Designing a minibinder against an Xre-like antitoxin protein

The target was an antitoxin Xre-like helix-turn-helix domain-containing protein from Bacteroidota, or possibly one domain of it: MATNREQRDSNKNRVEEPIASYGAVTSVFNRFAIKDDYKLLKKAREGLKTDVFYSLADAIKMPEKALASVINLSPRTISNYRDQEKGLDPIYSEHLLKLINLYSFGKEIFGNLDEFTLWMNRPFWNSSDKPIDFISTSGGVDLIYEEIEKLAQGYPV

The starting design was an 87-residue minibinder: MSLREQLEMQREYAPYLSLAVIKRWAKKLMELLETEEYKRKYSSPESRKIIERIRKIVEKILATDDREEAKRLFKELIDAELELLSQ

Co-folded model of the target and the binder:
């Protein structure tokens, strides 16, 4: 799978790097960041290929064991799905799609994934909990998405 | 969560926001300031002074391309909004 890497930037007139990995990173957000709830759920019902899980882990620089834990699967279970060429069950597929959507939106709102990651790991408002602690459930992902949405929209007096 | 609490939360999160988001905020607030509803809600001389300060801060945010300056101005904007709520 070795090809060129690094064109997550849209300015083709400059940044050129390792390519297969960059293509995969760009592809996961471009192909699977779905804002429309109906379309997201229809896609989840089809069952995502495990490629999507591995691509997301790489894109957000999260260890595979950590991302597996977030979606309530073991890495072994995911590799078994891959080896059987079986799509992930709808509940795990939905969770992954919501995470992809969250990180795509966070990248936009915070400027880049590194800044979004810093925010995700900082204690949440009036709490010792961190945003990252909430994404292990689909409802928690929705909560964090709503918080980012509020940050992007503002609180006009 | 009250509007005051929401603004205080936003003030804490300001250091993490992109320049583009801060500018979107400023633009939306500028549009809101011109509505009849907003003018009616904050009609006192004291509130109008604060709103004029808010407008100037928004103009500065929209003019800068420096993210660190925009973050400082955004904090000032939120502080002015909190002051407006106290009227």

The site ran from a helical stretch around target I109, F110 and W119, through a loop bearing R122 and W125, to the last helix, with L151, and the tail, Y155 to V157. The binder met it mainly with its first two helices. Residues numbered above 100 belong to the target, and all others to the binder. All structures and statements about binding here come from computation, and none from experiment.

The first variant, L7D in helix 1 with R24Q in helix 2, left predicted binding about the same. L7 had packed against Y155 and V157, whereas the aspartate hydrogen-bonded to Y155. Position 24 traded a salt bridge with E108 for a hydrogen bond to the A152 backbone. Losses and gains may have balanced, and the starting design was retained.

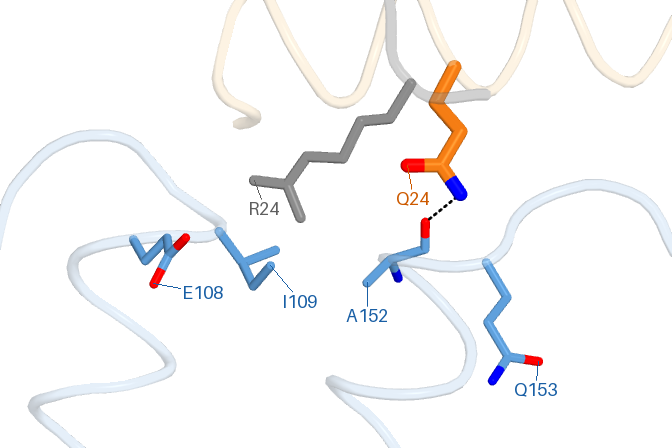
R24Q beside target E108 and A152, with the old side chain gray, the new one orange and target residues blue. The close-ups each come from a single predicted structure, whose polar contacts are dashed; the discussion ignores those that don't recur across predictions.

L84V, in helix 5, also made no appreciable difference to the modelled interface and was dropped. The shorter valine lost leucine's contact with V157, which suggested that this contact contributed little.

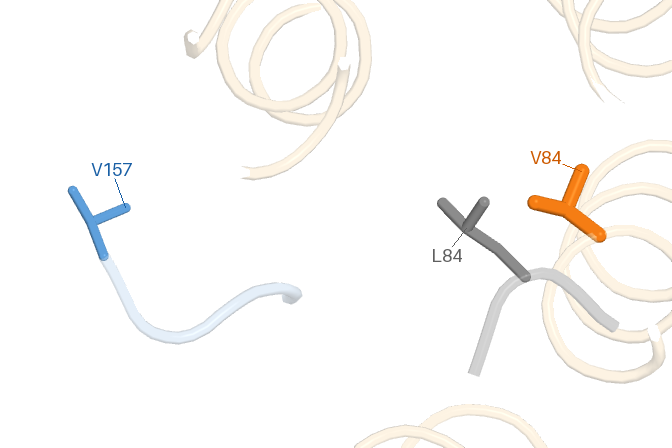
L84V near target V157.

With L3M in helix 1 and L32A in helix 2, the design was expected to bind about as well as before. Methionine still lay against Y155 and V157, and alanine still reached P156. These nonpolar contacts seemed tolerant of side-chain shape, and neither mutation was kept.

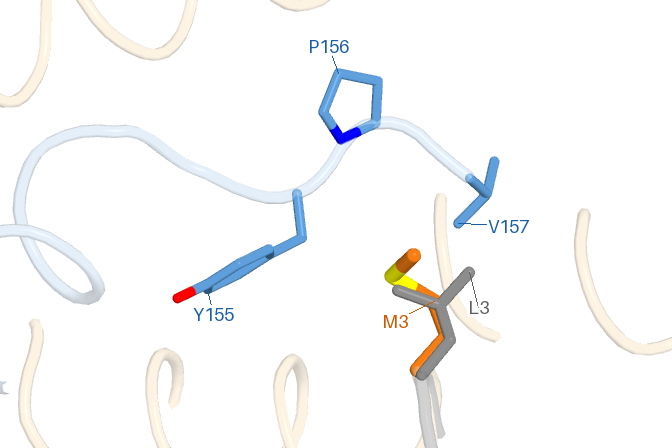
L3M with target Y155, P156 and V157.

Q6F and Q10L, both in helix 1, were predicted to improve binding greatly. Q6 had rested on Y155, and phenylalanine covered both Y155 and G154. Q10 had hydrogen-bonded to the L151 backbone and packed on L151 and Y155, while leucine only grazed L151. A flat ring plausibly suited the surface beside a glycine better than a polar amide did, though the credit could not be divided between the mutations. This became the best design so far.

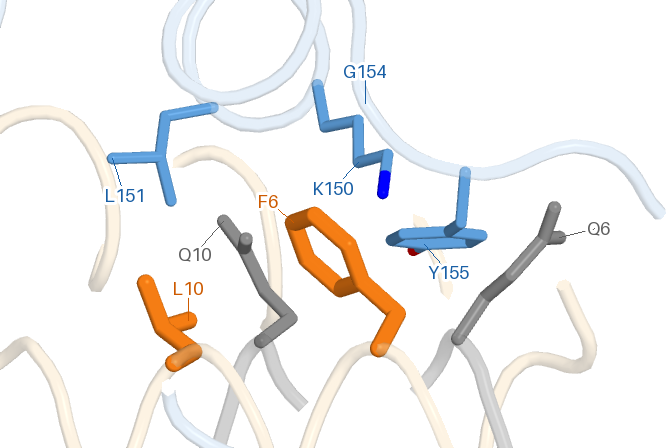
Q6F and Q10L with target L151, G154 and Y155.

The next variant combined F6Q and Y16R in helix 1 and was predicted to bind far worse. Glutamine at 6 gave up the ring's packing for a hydrogen bond to the Y155 backbone and contact with P156. Y16 had nestled among F110, L118, W119 and R122, hydrogen-bonding to the last. Arginine instead lay against E115, with its positive charge near that of R122. Lost aromatic packing and charge repulsion were both likely costs, and the pair was discarded.

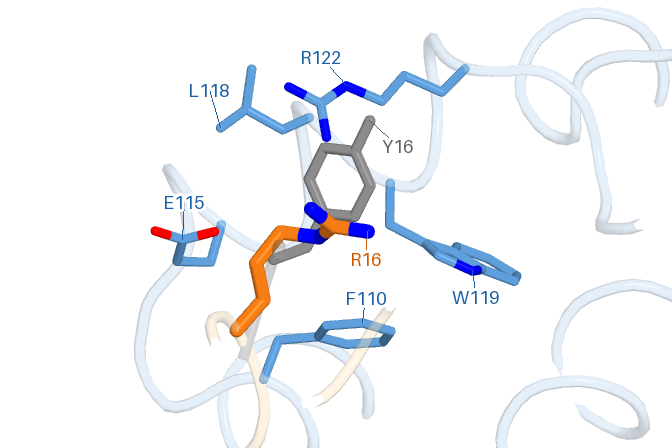
Y16R among target F110, E115, L118, W119 and R122.

Y16M alone was predicted to impair binding and was not kept. Methionine touched the same four target residues as tyrosine but made no hydrogen bond to R122. Filling this pocket with a nonpolar chain was apparently insufficient, and tyrosine's hydroxyl, its rigid ring or both seemed to matter.

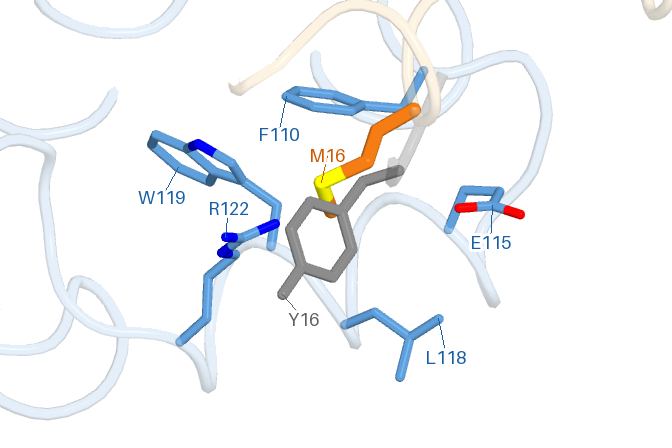
Y16M with target F110, L118, W119 and R122.

When M9F in helix 1 was paired with E37R in helix 3, the modelled interface deteriorated sharply. M9 had reached W125, K150 and L151, and phenylalanine kept only the latter two. Binder M1 and E5 also came away from W125. Position 37 merely lost a faint contact with V157, so disturbed packing around W125 was the likelier cause, although it was not isolated. Both mutations were dropped.

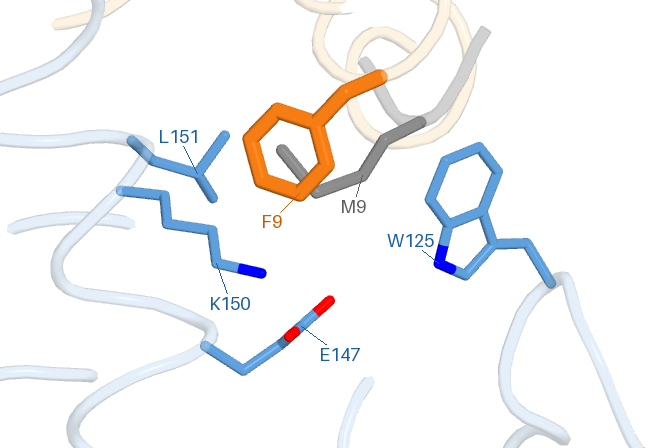
M9F with target W125, K150 and L151.

E12N, in helix 1, was expected to make a much stronger binder. In the best design so far, E12 had packed on W125 but no longer formed its original salt bridge with R122. Asparagine kept the packing and hydrogen-bonded to R122, so a short, neutral amide may have fitted beside the tryptophan better than an unpaired charge. Binder S18, in the loop after helix 1, also regained hydrogen bonds to the I109 backbone, though these had returned in poorer variants too. E12N was carried forward.

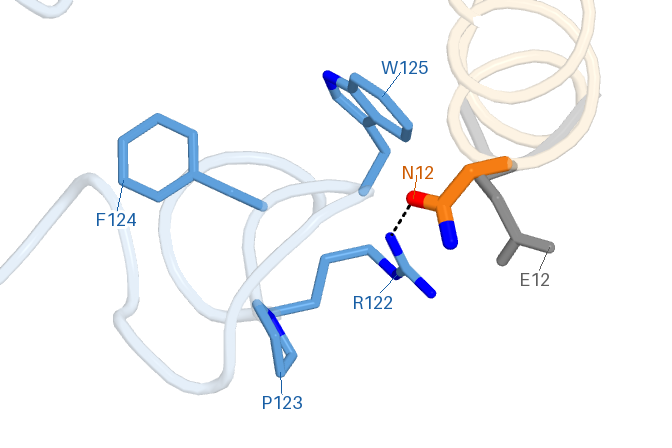
E12N beside target R122 and W125.

A variant with E8H in helix 1 and L32Q in helix 2 was less likely to bind, by the model, and was set aside. Histidine lay on W125 as glutamate had. L32 had no stable target contact by then, and glutamine only brushed Y155 and V157. These local changes explained little, but elsewhere binder Y13 and S18 each lost a hydrogen bond to the target backbone.

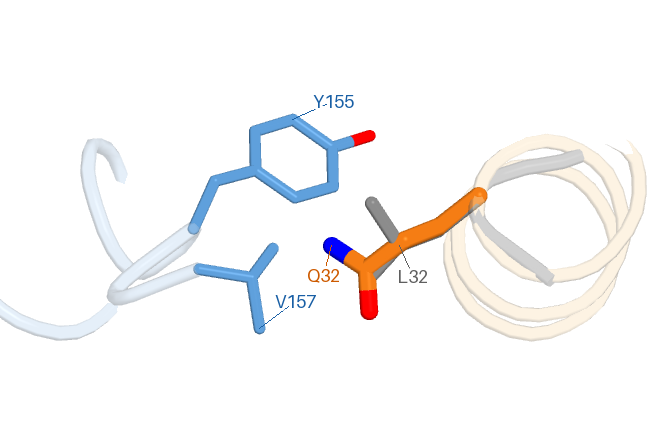
L32Q near target Y155 and V157, with the old binder laid onto the new pose.

Y16A was predicted to impair binding severely and was rejected. Alanine still touched F110 and W119 but lost L118 and R122, and the S18 hydrogen bonds to I109 disappeared. Taken with methionine's smaller penalty, this suggested that position 16 needed bulk to fill the pocket as well as tyrosine's particular chemistry.

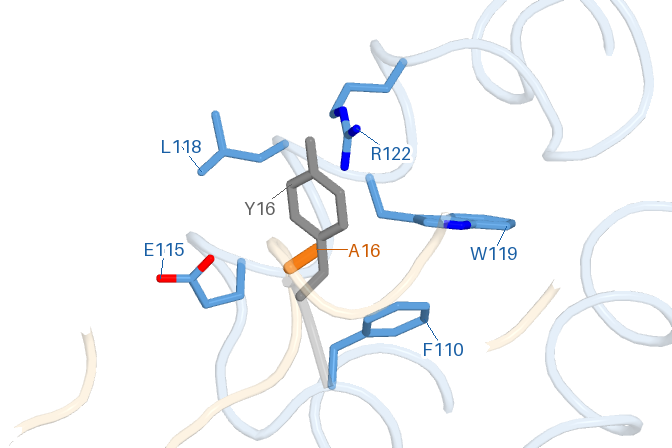
Y16A with target F110, L118, W119 and R122.

Pairing E8H with V21T, in helix 2, left predicted binding essentially unchanged. Histidine again packed on W125, while the similarly sized threonine replaced valine's packing on I109 with a hydrogen bond to its backbone. Neither was kept. The tolerance of E8H here hinted that L32Q had caused the earlier decline, though neither had been tried alone.

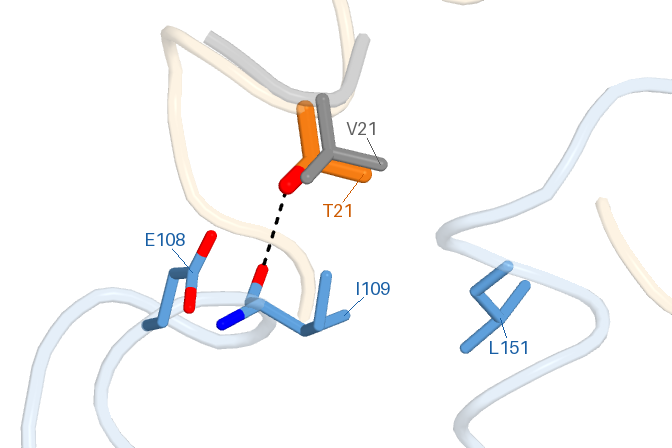
V21T beside target I109.

S2V, near the binder's N terminus, and Y13V, in helix 1, gave a design predicted to bind far worse. Position 2 barely reached Y155 with either side chain. Y13 had packed against W119, F124, W125, E147 and L151, and hydrogen-bonded to E147 and the W125 backbone. Valine touched only F110, W119 and L151 and could make neither bond. Losing a residue that bridged the target's loop and last helix probably explained the decline, and the pair was dropped.

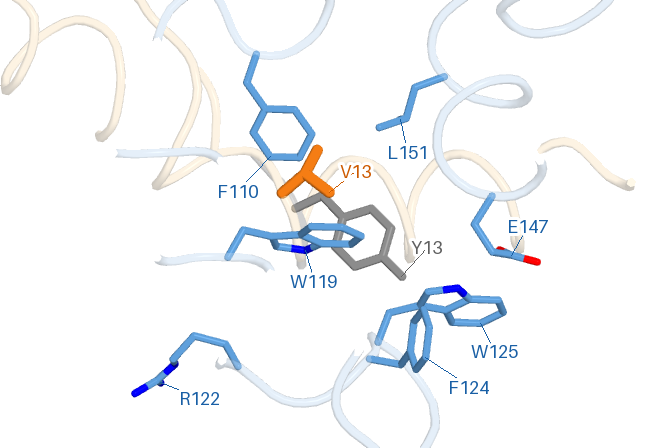
Y13V among target F110, W119, F124, W125, E147 and L151.

W25N in helix 2 together with E81M in helix 5 was predicted to improve binding. Asparagine preserved tryptophan's hydrogen bond to the L151 backbone while giving up packing on G154 and Y155, and binder R24 gained a bond to the A152 backbone. Position 81 had no lasting contact before or after. A small polar residue may have let helix 2 settle against these backbone groups, but a contribution from E81M could not be excluded. Both entered the best design so far.

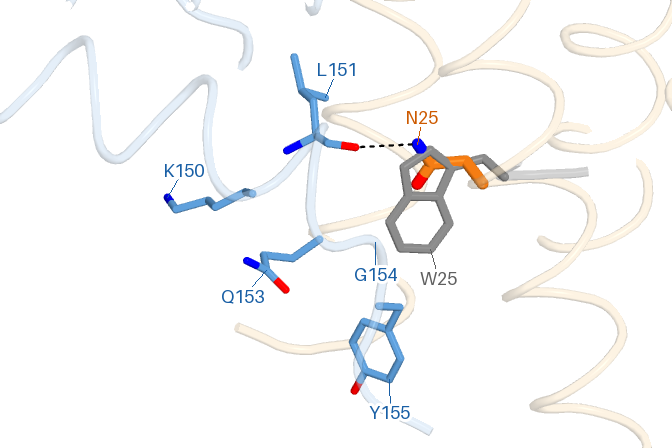
W25N with target L151, G154 and Y155.

M9Y in helix 1 with T35L, in the loop after helix 2, was expected to yield a much weaker binder. Tyrosine kept W125 and K150, added E147 and L151, and hydrogen-bonded to the E147 backbone. Leucine packed on V157, which threonine had scarcely touched. Yet, as with M9F, binder M1 and E5 left W125 and Y13 left F124. A ring at position 9 may have displaced its neighbours despite making contacts of its own, though neither ring was tested alone. The pair was discarded.

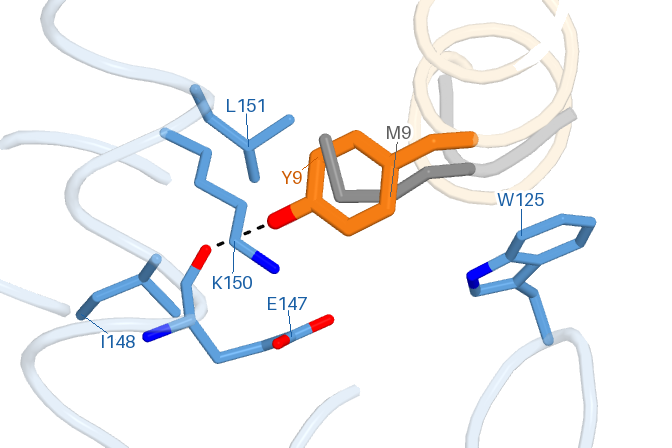
M9Y with target W125, E147, K150 and L151.

E5Y in helix 1 and K28N in helix 2 left the modelled interface about as good as before and were not adopted. Tyrosine packed on W125 as glutamate had. Position 28 exchanged a hydrogen bond to the Q153 backbone for one to the Y155 backbone, plus contact with G154, apparently an even trade.

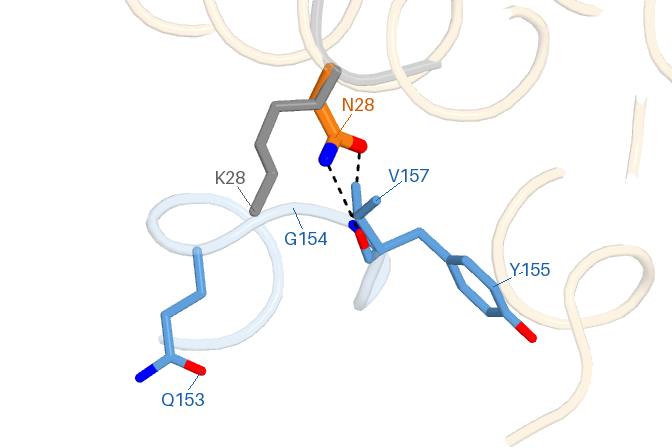
K28N with target Q153, G154 and Y155.

The best design overall carried Q6F, Q10L, E12N, W25N and E81M. It had a confidently modelled interface and was predicted to bind far better than the start: MSLREFLEMLRNYAPYLSLAVIKRNAKKLMELLETEEYKRKYSSPESRKIIERIRKIVEKILATDDREEAKRLFKELIDAMLELLSQ

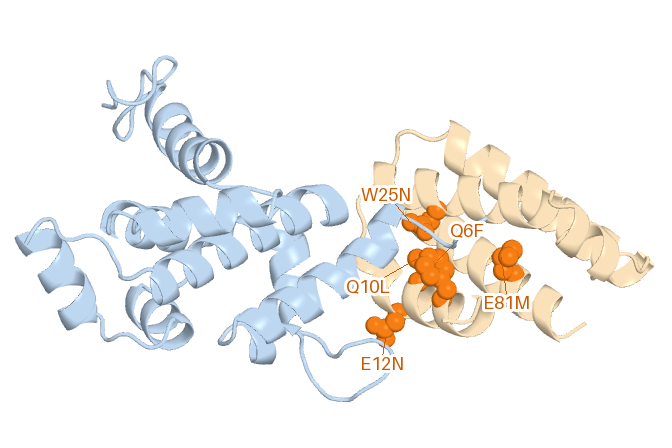
The final complex, with the target pale blue, the binder pale orange and side chains that differ from the start as orange spheres.

The predictions favored two tyrosines at the heart of the interface. Binder Y16 filled the pocket of target F110, L118, W119 and R122, and Y13 spanned W119, F124, W125, E147 and L151, each combining ring packing with hydrogen bonds. Around them, the model preferred a small neutral amide at 12 beside W125, flexible methionine at 9, and phenylalanine at 6 over G154 and Y155, paired with leucine at 10. Polar residues at 18, 24, 25 and 28 bonded to the target backbone at I109 and L151 to Q153, with asparagine at 25 favored in combination with M81.

The predictions argued against shrinking either tyrosine, placing a positive charge at 16 next to R122, or putting an aromatic ring at 9, although only methionine and alanine at 16 were tested in isolation. Contacts with the tip of the target's tail appeared dispensable, and extra contacts offered no predicted benefit when they came with disturbed packing around W125.